# Mutating a minibinder against an S24/S26 peptidase-domain protein

The starting design was a 70-residue minibinder, modelled with its first strand paired to a target strand and its first helix resting alongside. The target was a Peptidase S24/S26A/S26B/S26C domain-containing protein from Pseudomonadota, or possibly one domain of it.

Target sequence: MQVPRYDLHASAGHGSVVHSEQIVDHWAFRSEWIRNALGVSAKDLALISVKGDSMEPTLTSGDMILVDIRNGRIEDNAIYVLQHDGDLLVKRIQRKLDGTVTVISDNKQYDSEVLNRAGAAALRVVGRVVWSGRRM

Starting binder: MPEIFFPGEPEPNLKAAKEYAEIKMKRILMNGVSRIAYVGYRDPKDPKITRLAKFRVTKKDGKIEVKLLN

The two are predicted to dock like this:
Amino acid sequence: MQVPRYDLHASAGHGSVVHSEQIVDHWAFRSEWIRNALGVSAKDLALISVKGDSMEPTLTSGDMILVDIRNGRIEDNAIYVLQHDGDLLVKRIQRKLDGTVTVISDNKQYDSEVLNRAGAAALRVVGRVVWSGRRM
Amino acid sequence: MPEIFFPGEPEPNLKAAKEYAEIKMKRILMNGVSRIAYVGYRDPKDPKITRLAKFRVTKKDGKIEVKLLN
């Protein structure tokens, strides 16, 4: 299987021209590796940048995360991307057998929230974080 | 607002890339929200070349609108 490569072309009135080829080529190669290592099809991944400090030291603002977007279910104790009032939030989720969920910021300056079964079902989930990377 | 990149294999053409963005963003966008998404697609003149489409995807009254940006 060939790794997809993105060429950037300056083209007036057509498509995006602002992406660096290095970012696209680098991540396309890493995405194929991550797909094979993680057992998730690349078509079910989204790549998103982290903003804010609520998941420090685990994630730092500017980090890139690969998010498994196959469904909106919380199936594991893992880090998830959630939506709240149109914003994207990155949080750690702990799920109990009774259906309650704890929403955790890894930065201890932020409070955890415990949601009952109804609150957990109302969470707007984008997907599960499966990889993170940081530019040097 | 963070931008979303879809790093999978390129879509066959721009129309397919637009449909891909619509399908993937439909579940994850909230009503009243717009977000930038990038999807790769094959160059119409040379299918070995991948181009990157930049879309603004908006969900309004449950409907997805996908607009290609420069």

Binder F5 made the backbone pairing with target L47, while binder I4, F6 and P7 covered target L45, A46, I48 and I69. On the binder's helix, K24 formed a salt bridge with target D44, and R27 hydrogen-bonded to the target backbone. Binder M30 and R35 lay against target Q83 and L88, respectively.

All structures and binding effects here were computed, not measured. Each round mutated the working design, the best one found up to then.

## Round 1: F to Y at position 5

With F to Y at position 5, the binder was predicted to grip the target about the same, so F5 stayed. The pose shifted, but tyrosine kept both the backbone hydrogen bond and the packing with target L47. Its extra hydroxyl apparently added nothing.

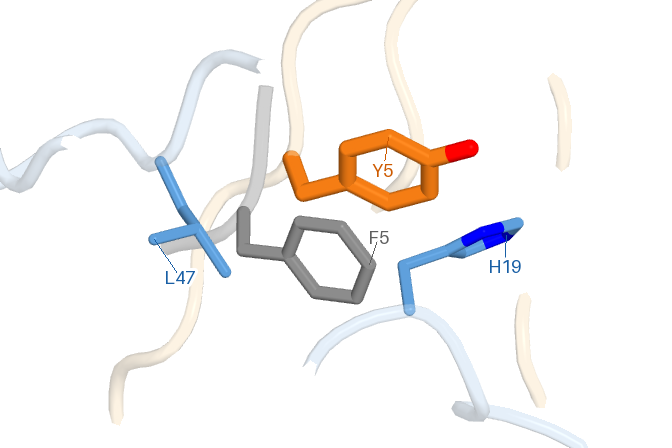
F to Y at position 5 near target H19 and L47, with the old side chain gray, the new one orange and target residues blue. These views use one predicted model apiece and draw its polar contacts as dashes; the text follows the consensus of the predictions, so the two can differ.

## Round 2: R to K at position 27, M to Q at 30

R to K at position 27 with M to Q at position 30 was worth a look, because it impaired predicted binding. Binder R27 had bonded to the backbone of target I69, V125 and V126, and binder M30 had touched target Q83. No reliable pose emerged. Lysine may lack arginine's spread of hydrogen-bond donors, but either mutation could have been responsible.

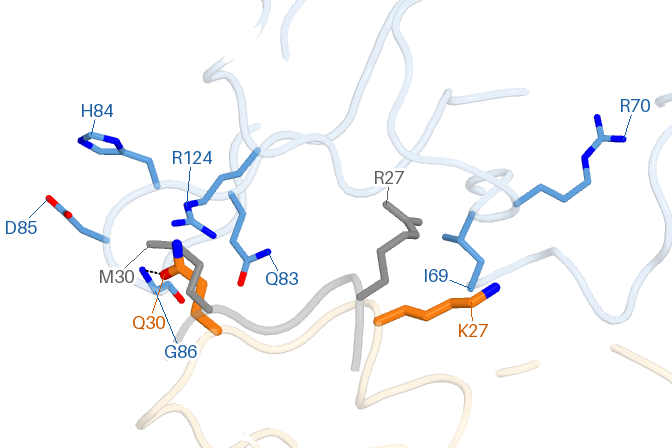
R to K at position 27 and M to Q at position 30, near target I69, Q83 and R124.

## Round 3: P to S at position 2, R to L at 27

Here is what P to S at position 2 and R to L at position 27 did: they sharply lowered predicted affinity. The binder could not be placed with confidence. Leucine cannot make R27's side-chain hydrogen bonds, and serine may suit target L88 less than proline did, but these effects were not separated.

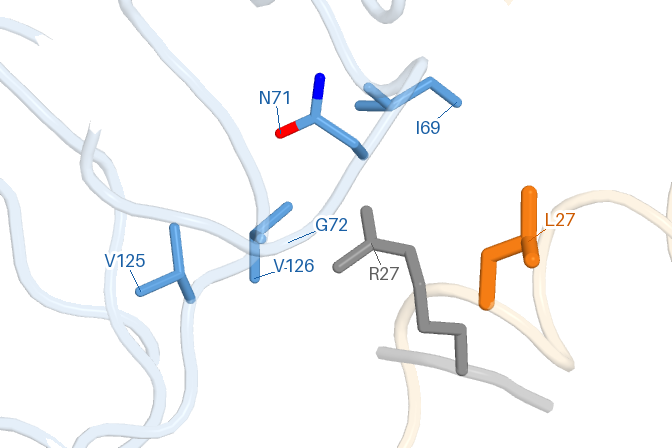
R to L at position 27, near target I69, N71, V125 and V126.

## Round 4: Y to T at position 38, T to Y at 50

Next to the working design, the variant with Y to T at position 38 and T to Y at position 50 was predicted to bind about equally well. The pose moved, but neither position held a steady target contact before or after. The starting design remained in place.

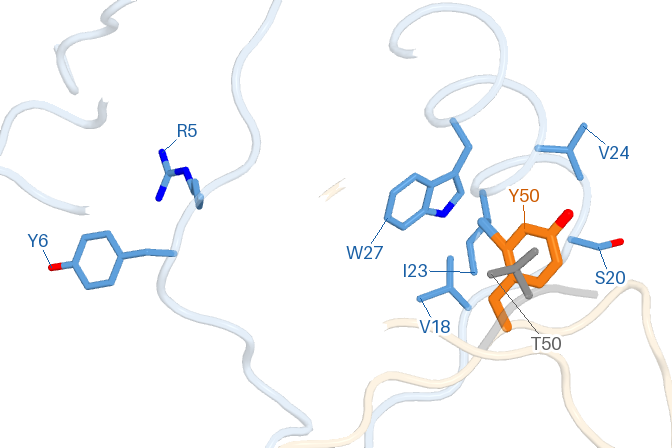
T to Y at position 50, with target V18, S20, I23 and V24.

## Round 5: G to F at position 8, K to S at 54

Under G to F at position 8 and K to S at position 54, the modelled interface became weaker, and both were dropped. Binder G8 had only grazed target A42, and binder K54 had no consistent partner. With the new pose uncertain, the contacts did not explain the loss.

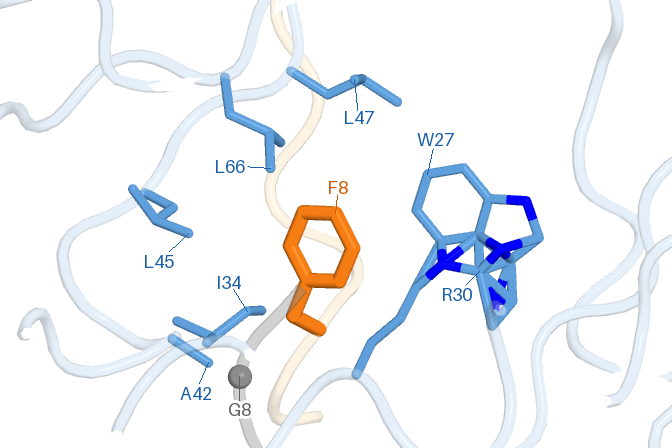
G to F at position 8, near target W27, A42, L45 and L47.

## Round 6: P to A at position 2, T to I at 50

Against the working design, P to A at position 2 and T to I at position 50 were predicted to give a better binder, and both were kept. Binder A2 still touched target L88. In a shifted pose, previously idle position 50 made a backbone hydrogen bond with target V18 and packed against target S20, I23 and V24. Binder R51 also reached target V17, although binder K59 approached the like-charged target R124. Isoleucine plausibly suited this largely hydrophobic patch, but it was not tested alone.

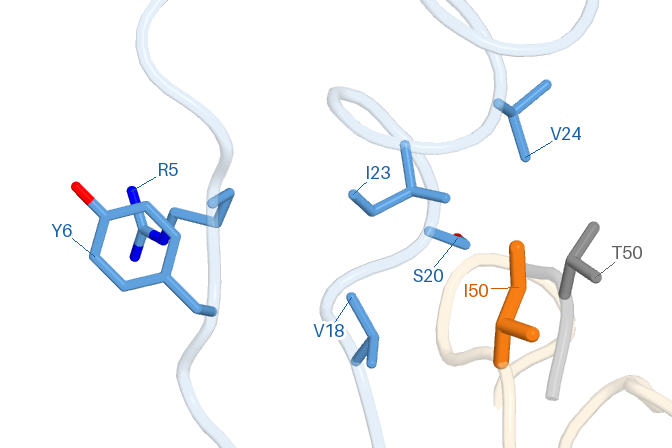
T to I at position 50, with target V18, S20, I23 and V24.

## Round 7: P to K at position 7, N to R at 70

With P to K at position 7 and N to R at position 70, the predicted grip was far worse, and no dependable pose remained. Binder P7 had nestled against target L45, A46 and L47, probably a poor home for a charge. Binder N70 had touched target H14, so its replacement may also have contributed.

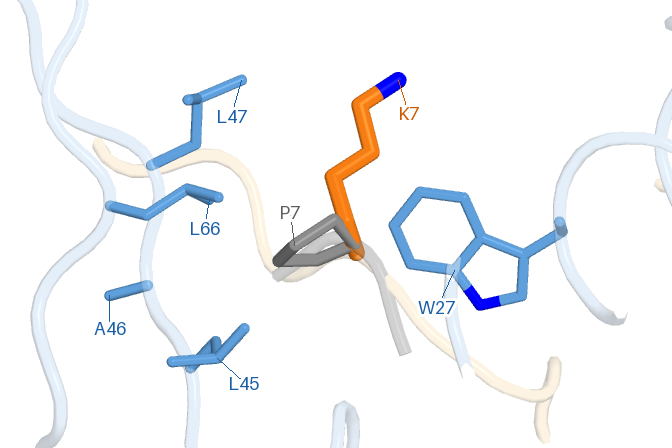
P to K at position 7, laid onto the earlier pose, near target L45, A46 and L47.

## Round 8: N to I at position 70

N to I at position 70 was of interest because it hardly moved predicted binding. The contact with target H14 disappeared, which suggested that it mattered little. The working design kept N70.

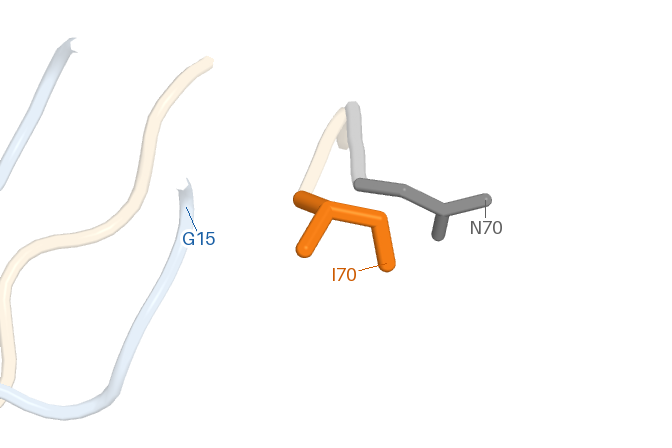
N to I at position 70 near target G15, with the old binder laid onto the new pose.

## Round 9: P to F at position 7

Here is what P to F at position 7 did: it greatly lowered predicted affinity and left the pose unresolved. Hydrophobicity alone was therefore not enough beside target L45, A46 and L47. Proline's compact ring or its restraint of the loop may have mattered, which would also fit the lysine result.

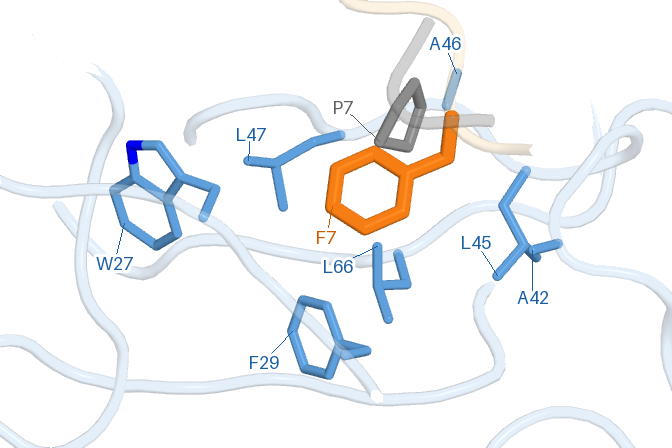
P to F at position 7, near target W27, L45, A46 and L47.

## Round 10: F to H at position 6, L to M at 29

Next to the working design, the variant with F to H at position 6 and L to M at position 29 was predicted to bind far worse, with no trustworthy pose. Binder F6 had covered target A46 and I69, whereas binder L29 had only brushed target Q83 and R124. A more polar ring on that hydrophobic surface was the likelier cause, though unproven.

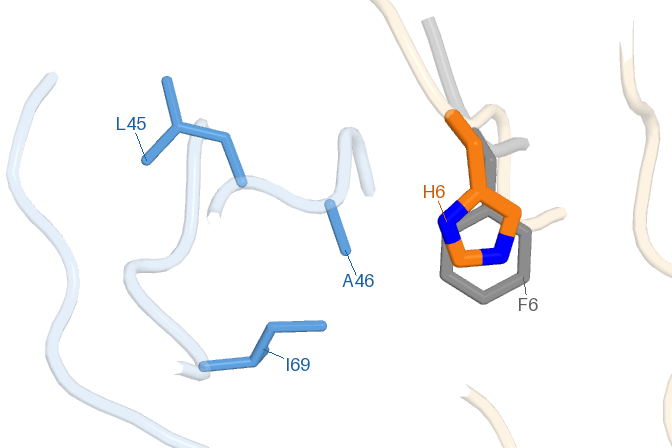
F to H at position 6, near target L45, A46 and I69.

## Round 11: L to F at position 68

Under L to F at position 68, the modelled interface became neither stronger nor weaker, and L68 stayed. Neither side chain engaged the target steadily. Backbone bonds from binder I50 and L52 to target V18 and S16 vanished, perhaps offset by the separation of binder K59 from target R124.

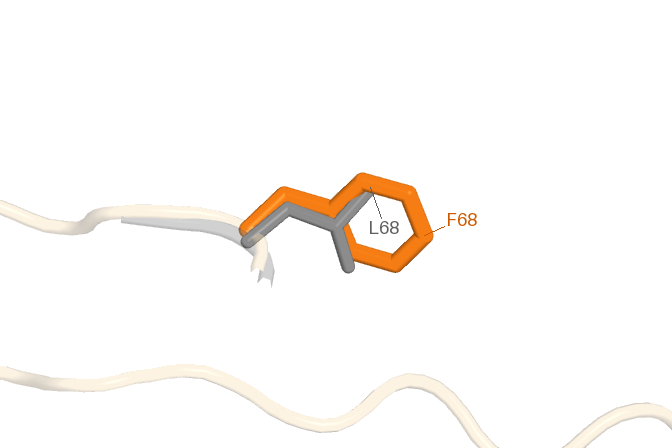
L to F at position 68, with the old binder laid onto the new pose and no target residue close enough to draw.

## Round 12: E to D at position 9

Against the working design, E to D at position 9 was predicted to leave a poorer binder. Glutamate had skimmed target W27, while the shorter aspartate hydrogen-bonded to target S31. The pose shifted, however, and binder residues 50 to 52 lost contacts with target S16, V17 and V18, which may have outweighed the new bond.

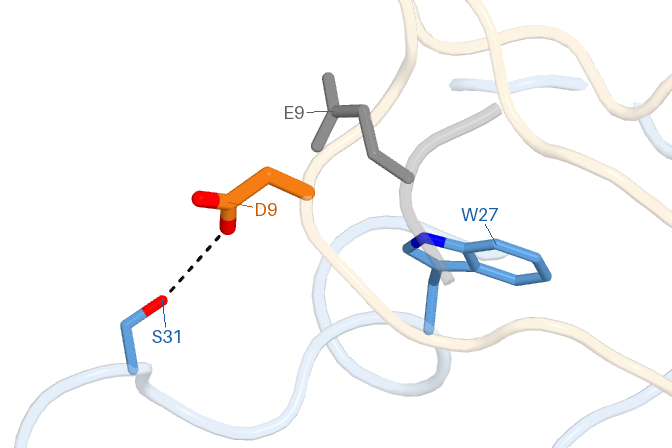
E to D at position 9, near target W27 and S31.

## Round 13: G to F at position 8, M to D at 30

With G to F at position 8 and M to D at position 30, the binder was predicted to grip better, and both were carried forward. Position 8 traded a backbone bond to target W27 for hydrophobic packing against target F29, I34, L45, L47 and L66. Binder D30 stayed against target Q83 and added a salt bridge to target R124. Binder P7 and R51 gave up some packing.

Both gains made chemical sense, but neither was isolated. F8 had also been in the weaker variant of round 5, so its companion mutation or the surrounding design evidently mattered.

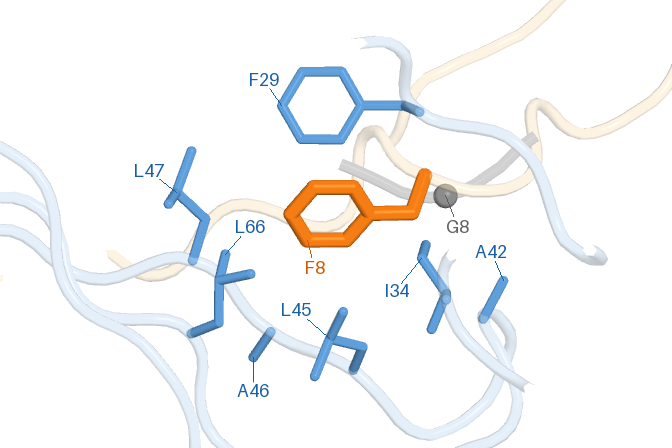
G to F at position 8, near target F29, I34, L45, L47 and L66.

## Round 14: E to K at position 3, D to N at 30

E to K at position 3 with D to N at position 30 deserved a look, because it severely impaired predicted binding. Position 3 remained marginal to the interface. Binder N30 replaced the salt bridge to target R124 with a hydrogen bond, and binder P7 slipped off target L47. Losing the charge pair was a plausible cause, although the charge reversal at position 3 could not be excluded.

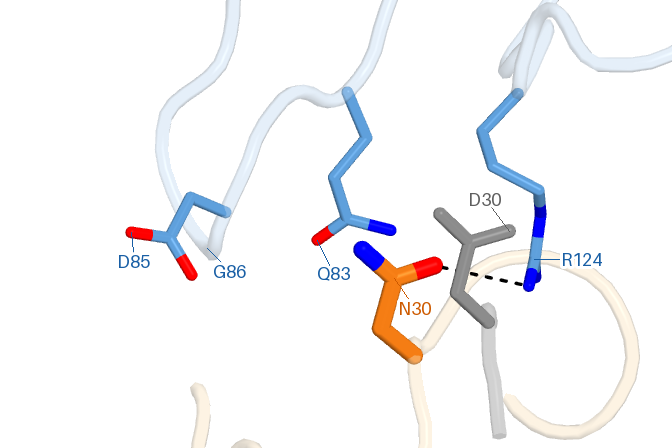
D to N at position 30, near target Q83 and R124.

## Round 15: E to L at position 3, I to S at 28

Here is what E to L at position 3 and I to S at position 28 did: they cut predicted affinity steeply, leaving no credible pose. Binder E3 had made only glancing contacts, while binder I28 had leaned on target V126. Small, polar serine probably could not replace that packing, though position 3 may have shared the blame.

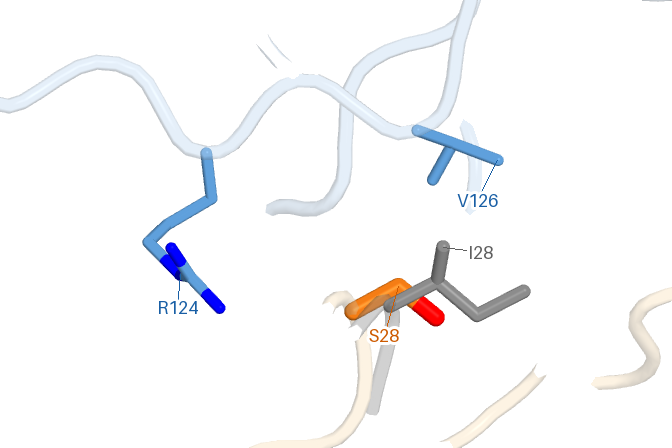
I to S at position 28, laid onto the earlier pose, near target R124 and V126.

## Round 16: R to W at position 35

Next to the working design, the variant with R to W at position 35 was predicted to bind far better, and it was adopted. Tryptophan kept the hydrogen bond to the backbone of target G86 and the contact with target L88. It exchanged a hydrogen bond to target Q83 for packing there and reached target V126. The indole likely suited this site by combining a donor with a broad hydrophobic face. Binder I4, D30 and I50 also gained contacts.

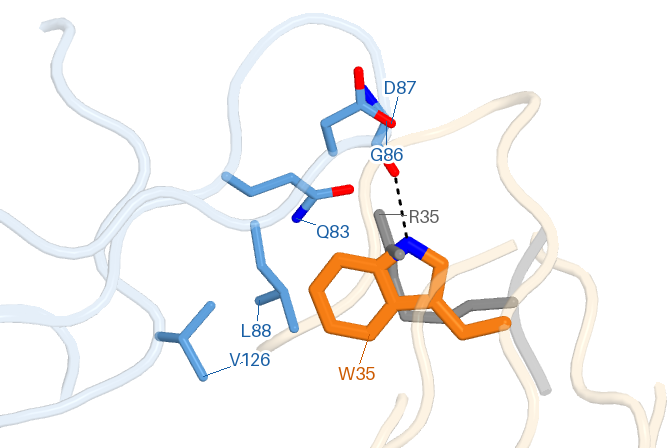
R to W at position 35, near target Q83, G86, L88 and V126.

## Round 17: K to G at position 24

Under K to G at position 24, the modelled interface became weaker. The salt bridge to target D44 and the packing against target I69 went with the side chain, and binder W35 lost touch with target V126. Glycine may also have loosened the helix.

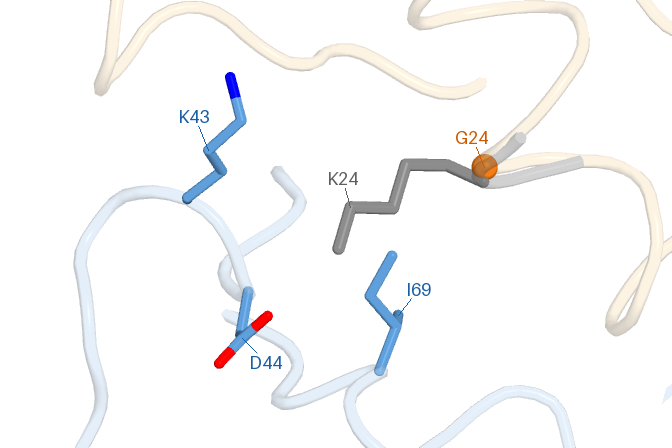
K to G at position 24, near target K43, D44 and I69.

## Round 18: F to Y at position 6, D to T at 30

Against the working design, F to Y at position 6 and D to T at position 30 were predicted to leave a much poorer binder. Binder Y6 still covered target A46 and I69, but binder T30 lost the salt bridge to target R124 and bonded only to target Q83. The pose shifted, and binder P7 and I28 lost some packing. As in round 14, the missing charge was a suspect but was not isolated.

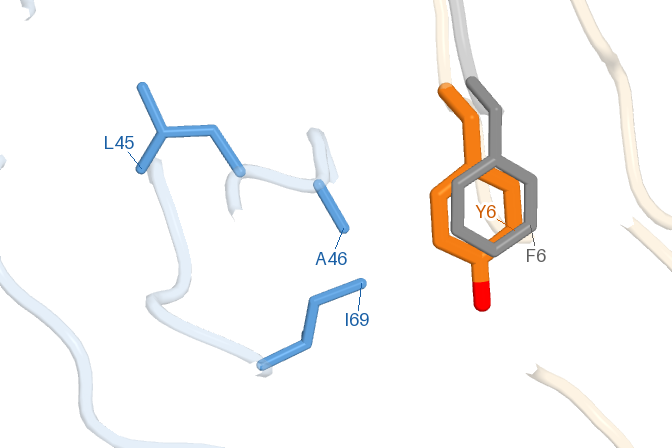
F to Y at position 6, near target L45, A46 and I69.

## Round 19: R to V at position 27

With R to V at position 27, the predicted grip was worse. Arginine's bonds to the backbone of target I69, V125 and V126 disappeared, leaving valine only faint contact with target R124. Binder K24, I28 and W35 also lost packing, suggesting that R27 helped seat its neighbours.

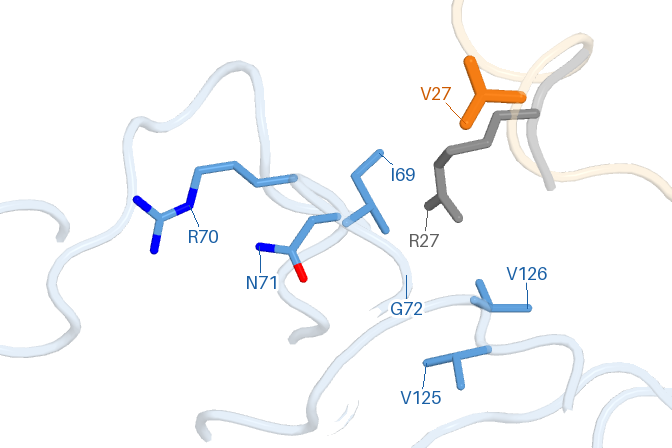
R to V at position 27, near target I69, N71, V125 and V126.

## The final design and what the target wants

The best design came from round 16 and was predicted to bind far better than the start, with a confidently modelled interface. It carried P to A at position 2, G to F at position 8, M to D at position 30, R to W at position 35 and T to I at position 50.

Final binder: MAEIFFPFEPEPNLKAAKEYAEIKMKRILDNGVSWIAYVGYRDPKDPKIIRLAKFRVTKKDGKIEVKLLN

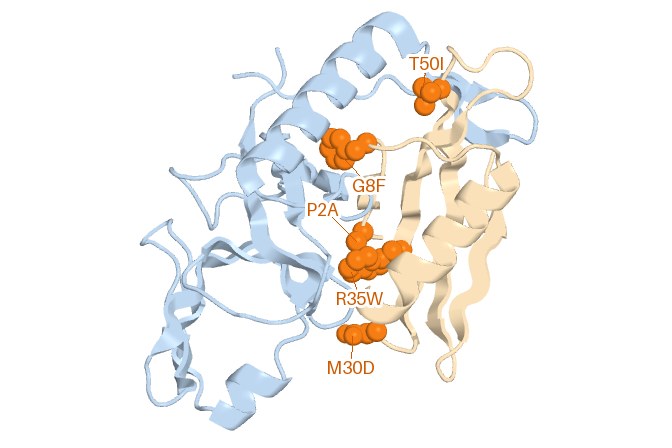
The final complex, with the target pale blue, the binder pale orange and side chains that differ from the start as orange spheres.

The predictions favored a binder strand paired with target L47 through position 5, where F or Y served, followed by a hydrophobic ring at 6 and proline at 7. On the helix, they favored K24 for target D44, R27 for the target backbone and probably a hydrophobic residue at 28. Tryptophan at 35 gave the clearest single gain. Less certainly, because each arrived in a pair, they favored F8 and I50 on hydrophobic patches and a negative charge at 30 facing target R124.

They argued against replacing binder P7 with a bulky or charged residue, shortening E9 or stripping away K24's side chain. Every variant that replaced R27 or D30 was also predicted to bind worse, while the mutations tried alone at 68 and 70 offered no gain.